# Mutating an antibody Fv against a DUF433 protein

A helical glutamate, one position along from a tryptophan, marked the binding site on a DUF433 domain-containing protein from Thermoleophilia. All structures and binding effects here were model predictions, and experiments might show otherwise.

Target sequence: MGRASRTFSARFAGDVVERLEARTDNKSALAERYVDEGMRMDDHPGITFRDGPAGRRAALAVGPDVWEVVSVLKSGEDSGAAAITGTAEYLQLDASQVRAAVGYYAVFQDEIDNWISRNRQEAEAAEAAWRREQALLS

Starting Fv: VH: QVQLQQPGAELVKPGASVKLSCKASGYNFDLNIIHWVKQRPGRGLEWIGRIYPRYGLTKYNEKFKSKATLTVDKPSSTAYMQLSSLTSEDSAVYYCARQDFLNQYLSGYWGQGTTLTVSS VL: QAVVTQESALTTSPGETVTLTCRSSTGAIKSSNGANWVQEKPDHLFTGLIGGGNQRLPGVPARFSGSLIGDKAALTITGAQTEDEAIYFCALRYKFQYVFGGGTKLTVL

Computed backbone of the complex, before any changes:
């Protein structure tokens, strides 16, 4: 599912362009990622982005991924402020870190819900594959 | 093949320490919480604590906080519980049990238990 | 700390419906306590049956169901079978910690 792109033009200092070009063969894509993530980090202090085998995802700058924080919060037994403090205790975080993840989720629900669903699906698939291997070897 | 493999028995002397193992297979070790449970005859089950392997995050029953230390070795997908300053009260069967991180309940998968005997 | 209380023993017959209960010393059990039901058969064979109060775990027969009844959590076995003779433990979650009940010995005659 793609969104229609629109052209945006800007002039950068030459050394910035050189550093961008040294990083990638697709400078339009990387520049877009930098701008988008930069704006998200400005809007959501305490959130950063990390690469991993399953792709790039939002995370606490210090701490777990946003989808992990949200998963705990959704499965907790409390609501409101108590849900935040309970989640913070579970993950050994400050309440402010949990609030940052919640604030990010409030804006980017589909992104985070997809990460939760994908991780559940991958875990189920891996367990099923292991069961098939054990059945074959028995 | 069980998802959680534990040694059947350990025999140790009072005052010593022991490190009980729980080797996992068949699921993503990083994303599953390992709980430890103590069973003594006629005493039911006691929850000792749990560990979230991805970050090494532990939570202990206060009763066991000075007795038990939970750790993991991620490359071997193995959880450990060290019990210190052993006494006869520590003689019991110890289980590890899996909790799926994405679900907040103990799974159907328990280890077969390790019988710890602290000789007099 | 919370104390979780269960019947010490119950007797039923094949084909009967039996309900085991689980009570918390802290008050009415809520869905957020996520009652877990675990079966122990001879030789320390533990199997999880119900999680999250009412979620039947994979491979668990449909005759097992979990619910809340009044202030208590309940495990209902609809159409008990002789192989259901076992000890059943309730575990309740409080602030991400678990407290087990004393277990109910179910006899199926």

Numbering runs sequentially along each chain, not by an antibody scheme. Binder residues carry VH or VL, and all others belong to the target.

## Round 1: VL Ser32→Arg

The binder was changed by VL Ser32→Arg, and predicted binding improved. In CDR-L1, serine had rested against Glu77, whereas arginine only grazed it, and VH Arg54 lost its salt bridge to Asp65. A positive charge might suit this acidic loop, but the contacts did not explain the gain. The mutant became the current lead.

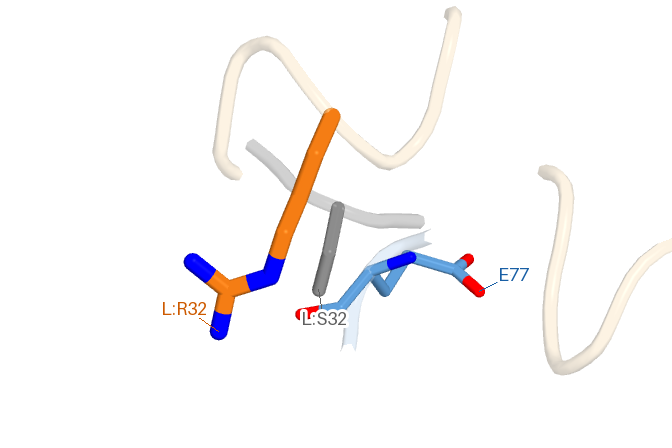
VL Ser32→Arg near Glu77, with the old side chain gray, the new one orange and the target blue. Dashes in these pictures mark polar contacts in a single prediction; the description keeps to bonds found in a majority of the models.

## Round 2: VH Leu57→Val

With VH Leu57→Val, the predicted interface was poorer than the current lead's. Both CDR-H2 side chains packed against Leu91 and Gln92, though the shorter valine may have fitted less well. Other contacts shifted, with VH Tyr109 losing its hydrogen bond to Arg131. Leucine stayed.

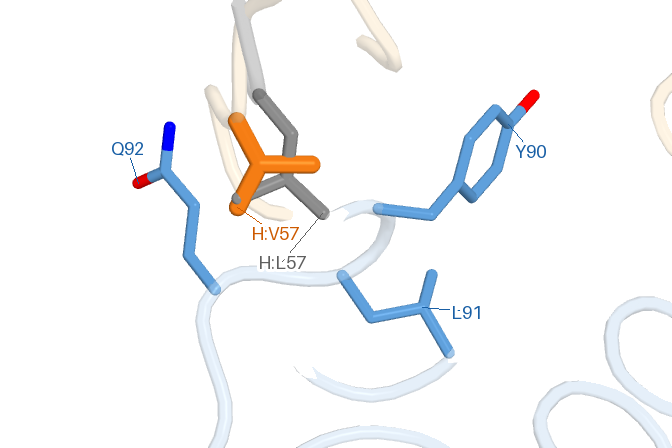
VH Leu57→Val beside Tyr90, Leu91 and Gln92.

## Round 3: VL Gly34→Tyr

The binder with VL Gly34→Tyr was a stronger predicted hit. Glycine had made no lasting contact from CDR-L1, while tyrosine reached Ser75, packing against it and hydrogen-bonding to its backbone. This new anchor probably outweighed the contacts lost in CDR-H3, and it was carried forward.

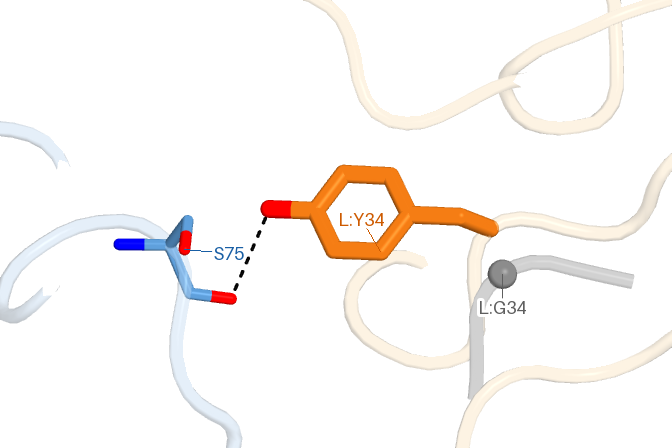
VL Gly34→Tyr beside Ser75.

## Round 4: VH Thr58→Pro/Tyr109→Ile

VH Thr58→Pro/Tyr109→Ile was flagged as possibly neutral for predicted affinity. Proline preserved the CDR-H2 backbone hydrogen bond to Gln92. In CDR-H3, isoleucine traded tyrosine's hydrogen bond and packing with Arg131 for packing on Trp130. The exchange may have been even, but the separate effects were unknown. Neither mutation was kept.

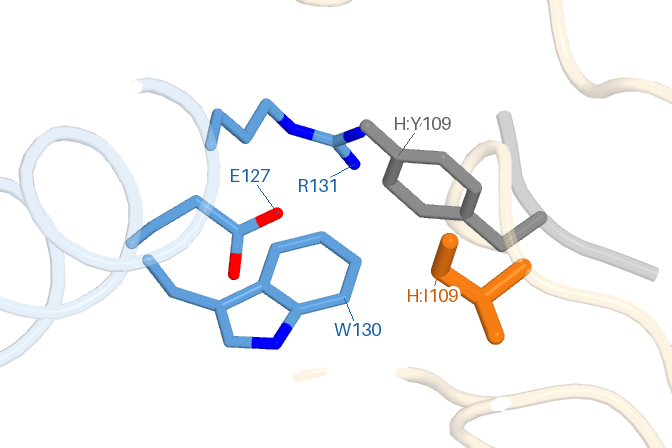
VH Tyr109→Ile with Glu127, Trp130 and Arg131.

## Round 5: VL Phe96→Tyr

VL Phe96→Tyr was introduced, and predicted binding weakened. Both CDR-L3 rings lay against Val72, Gly76, Gly86 and Tyr90, and tyrosine added a hydrogen bond to the Val72 backbone. Burying a hydroxyl in this largely nonpolar pocket may have cost more than the bond repaid. Phenylalanine remained.

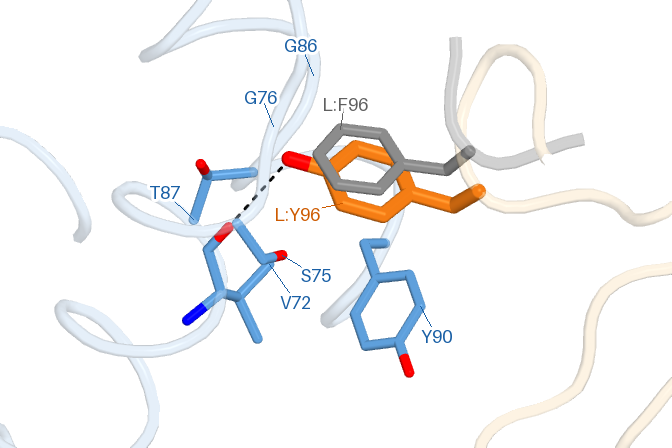
VL Phe96→Tyr among Val72, Ser75, Gly76, Gly86, Thr87 and Tyr90.

## Round 6: VH Leu57→Ile/VL Arg32→Ser

The modelled interface for VH Leu57→Ile/VL Arg32→Ser fell below the current lead's. Isoleucine still met Leu91 and Gln92. Serine touched Glu77 but lacked the hydrogen bond that arginine by then made to the Lys74 backbone. Either mutation could have been responsible, since earlier rounds had favored both leucine and arginine. The pair was dropped.

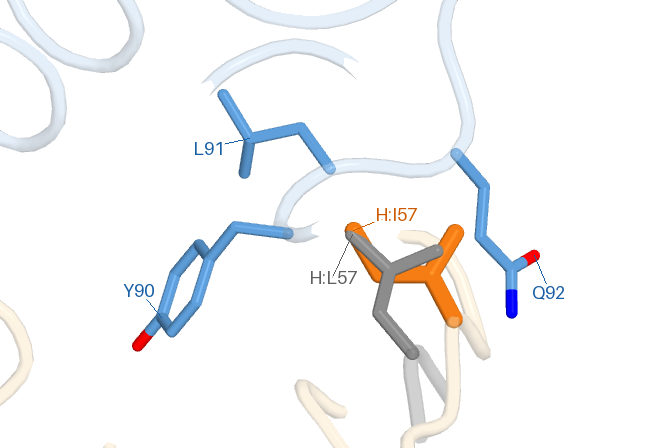
VH Leu57→Ile beside Tyr90, Leu91 and Gln92.

## Round 7: VH Asp100→Phe/Gln104→His

VH Asp100→Phe/Gln104→His gave a stronger predicted hit. Aspartate had sat near the like-charged Glu127, whereas phenylalanine packed on Arg120 and Ala123. Histidine took over glutamine's contact with Ser75, and VH Leu102 gained packing on Ile116. Replacing repulsion with nonpolar contact was a plausible benefit, though neither CDR-H3 mutation was tested alone. Both entered the current lead.

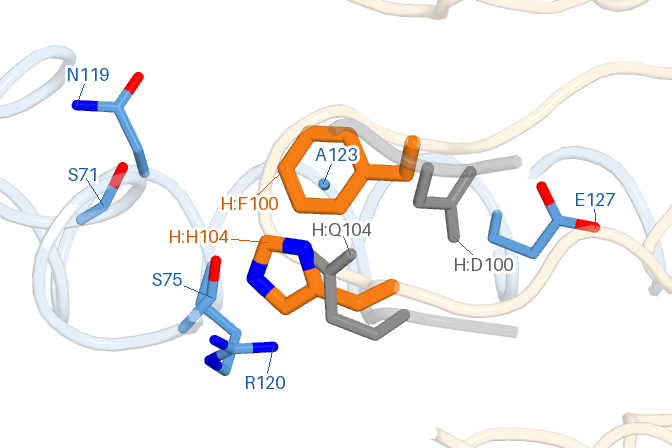
VH Asp100→Phe/Gln104→His with Ser71, Ser75, Asn119, Arg120, Ala123 and Glu127.

## Round 8: VH Tyr109→Lys/VL Tyr34→Leu

The prediction for VH Tyr109→Lys/VL Tyr34→Leu flagged a possible affinity loss. VH Tyr109 had hydrogen-bonded to Glu127 and Arg131, and VL Tyr34 to the Ser75 backbone. Neither replacement held a stable contact, and VL Arg93 also lost a hydrogen bond to Ser75. The cost could not be divided between the mutations, and both tyrosines stayed.

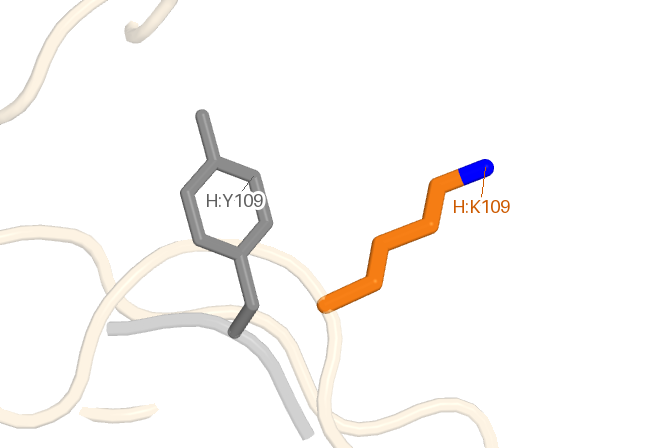
VH Tyr109→Lys, with the old binder laid onto the new pose and no target residue close enough to draw.

## Round 9: VH Tyr55→Arg

The binder received VH Tyr55→Arg, with no net effect on predicted binding. In CDR-H2, tyrosine had packed on Pro64 and Glu68 and hydrogen-bonded to the latter. Arginine kept the Pro64 contact and formed salt bridges with Asp65 and Glu68, but approached the positive Arg57. Attraction and repulsion may have cancelled, and the current lead stood.

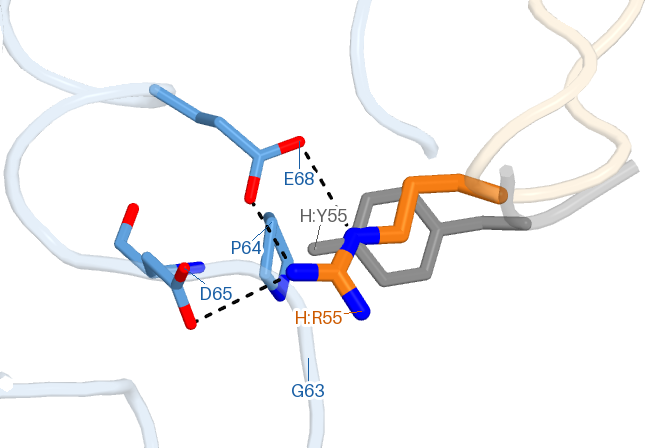
VH Tyr55→Arg with Gly63, Pro64, Asp65 and Glu68.

## Round 10: VH Tyr55→Phe

With VH Tyr55→Phe, the predicted interface about equalled the current lead's. Phenylalanine gave up the Glu68 contacts and lay against Gly63 and Pro64. All three side chains tried here touched Pro64, suggesting that this packing mattered more than a particular polar bond. Tyrosine was retained.

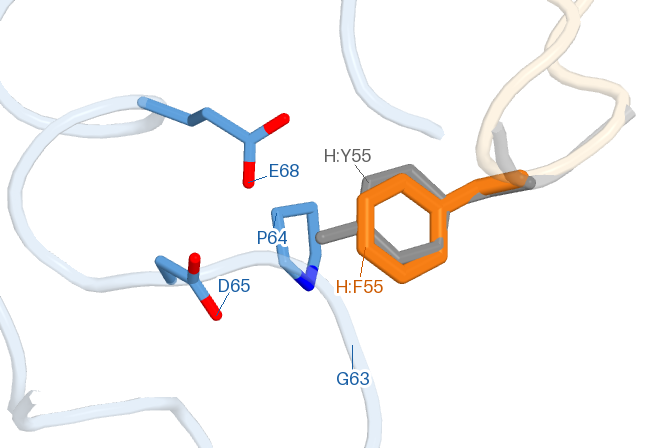
VH Tyr55→Phe with Gly63, Pro64, Asp65 and Glu68.

## Round 11: VH Lys59→Tyr

The binder carrying VH Lys59→Tyr was a weaker predicted hit. In CDR-H2, lysine had only brushed Glu89, although it formed a salt bridge there in the starting design. Tyrosine packed on Glu89 and Tyr90, but VH Phe100 and VH Leu102 lost contacts with Arg120. Those losses or the missing charge may have outweighed the new packing, so lysine stayed.

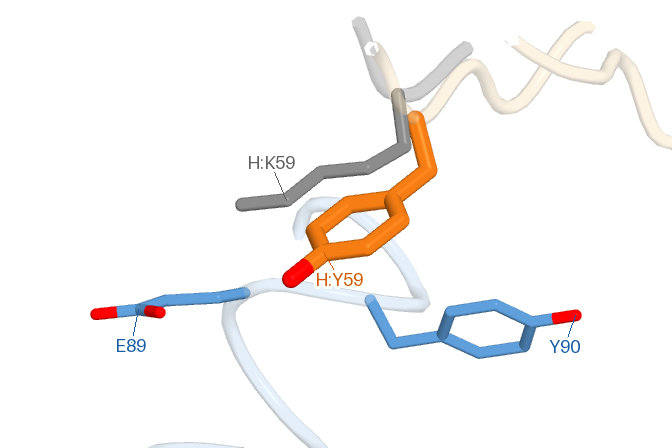
VH Lys59→Tyr beside Glu89 and Tyr90.

## Round 12: VH Tyr52→Met

VH Tyr52→Met drew a flag for a possible drop in predicted affinity. The CDR-H2 tyrosine had packed against Glu68 and hydrogen-bonded to it. Methionine, with no hydroxyl to offer the carboxylate, touched Leu91 instead, and VH Arg54 also stopped packing on Glu68. The looser hold on this glutamate probably explained the loss. The mutation was discarded.

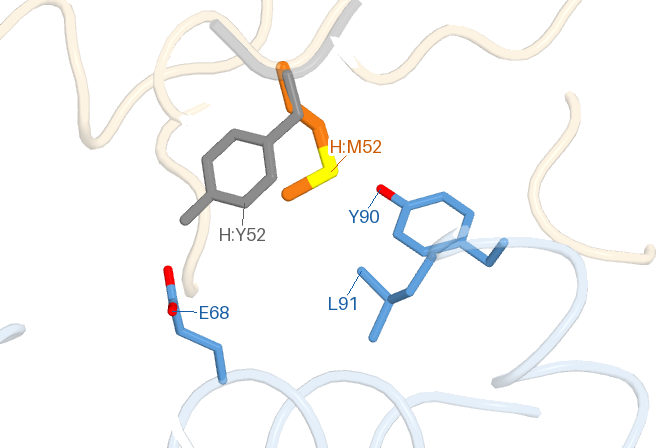
VH Tyr52→Met with Glu68, Tyr90 and Leu91.

## Round 13: VH Leu31→Phe

After VH Leu31→Phe, predicted binding was essentially unchanged. Leucine had skimmed Trp67 and Asn119 from CDR-H1, while phenylalanine packed on Trp67. The extra ring apparently added little at a tryptophan that CDR-H3 already contacted, and it was not adopted.

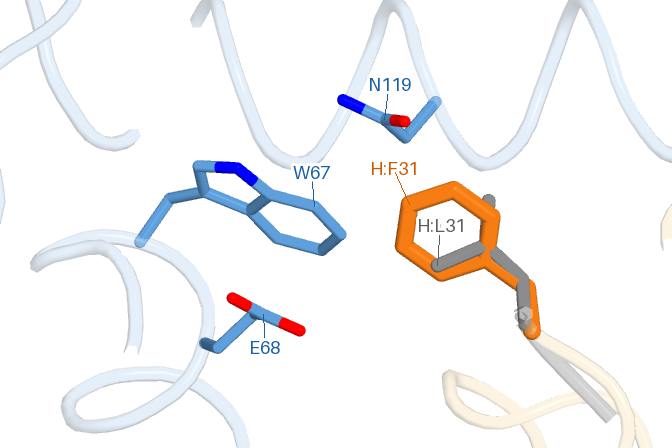
VH Leu31→Phe with Trp67, Glu68 and Asn119.

## Round 14: VH Ile33→Asn

The interface with VH Ile33→Asn was predicted to surpass the current lead's. Both CDR-H1 residues made only marginal contact with Tyr90, so any benefit was probably indirect. VH Arg50 gained a hydrogen bond to Tyr90, VH Lys59 packed against it, and VH Tyr55 bonded to the Asp65 backbone. Asparagine may have let CDR-H2 settle better, and it was kept.

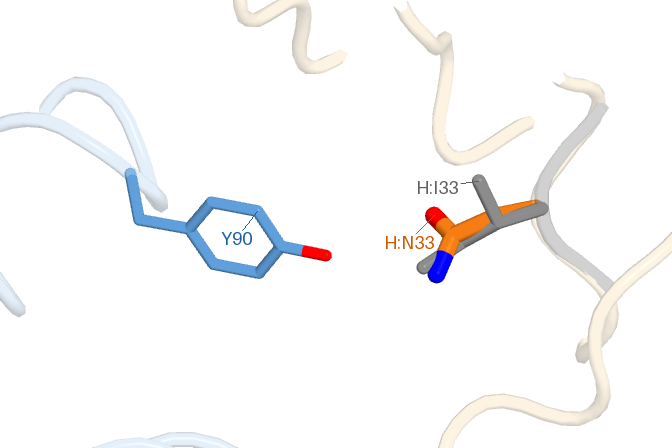
VH Ile33→Asn near Tyr90.

## The final design

The best design combined VH Ile33→Asn/Asp100→Phe/Gln104→His with VL Ser32→Arg/Gly34→Tyr. Its predicted binding was far better than the starting Fv's, and its interface was modelled with confidence.

Final Fv: VH: QVQLQQPGAELVKPGASVKLSCKASGYNFDLNNIHWVKQRPGRGLEWIGRIYPRYGLTKYNEKFKSKATLTVDKPSSTAYMQLSSLTSEDSAVYYCARQFFLNHYLSGYWGQGTTLTVSS VL: QAVVTQESALTTSPGETVTLTCRSSTGAIKSRNYANWVQEKPDHLFTGLIGGGNQRLPGVPARFSGSLIGDKAALTITGAQTEDEAIYFCALRYKFQYVFGGGTKLTVL

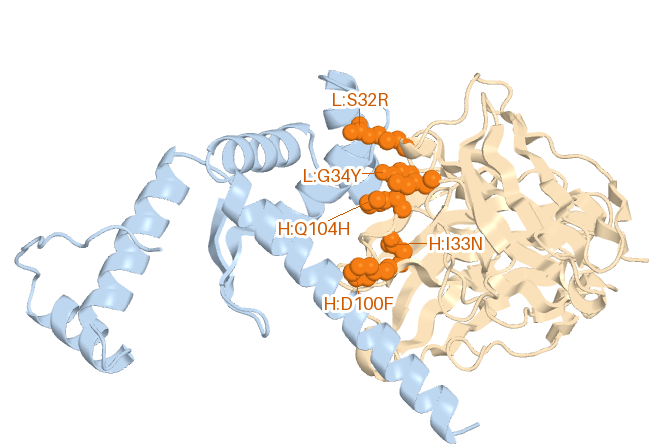
The final complex, with the target pale blue, the binder pale orange and the side chains that differ from the start as orange spheres.

## What this target wants from a binder

The predictions favored polar partners for the acidic residues: VH Tyr52 and VH Arg54 at Glu68, and VH Lys59 at Glu89. Around Tyr90, Leu91 and Gln92, they favored VH Arg50 and VH Leu57, with a small polar residue at VH position 33. Ser75 and its neighbors offered backbone hydrogen bonds to VL Arg32, VL Tyr34 and VL Arg93.

Nonpolar side chains suited the remaining core: VL Phe96 at Val72 and Tyr90, VH Phe101 and VH Leu102 at Trp67, and probably VH Phe100 at Arg120 and Ala123. VH Tyr109 linked Glu127 and Arg131, although a variant with isoleucine there held level. VH positions 31 and 55 tolerated the substitutions tried.

The predictions argued against a hydroxyl at VL position 96, methionine at VH position 52, tyrosine at VH position 59 and β-branching at VH position 57. More tentatively, they also disfavored an acidic side chain near Glu127.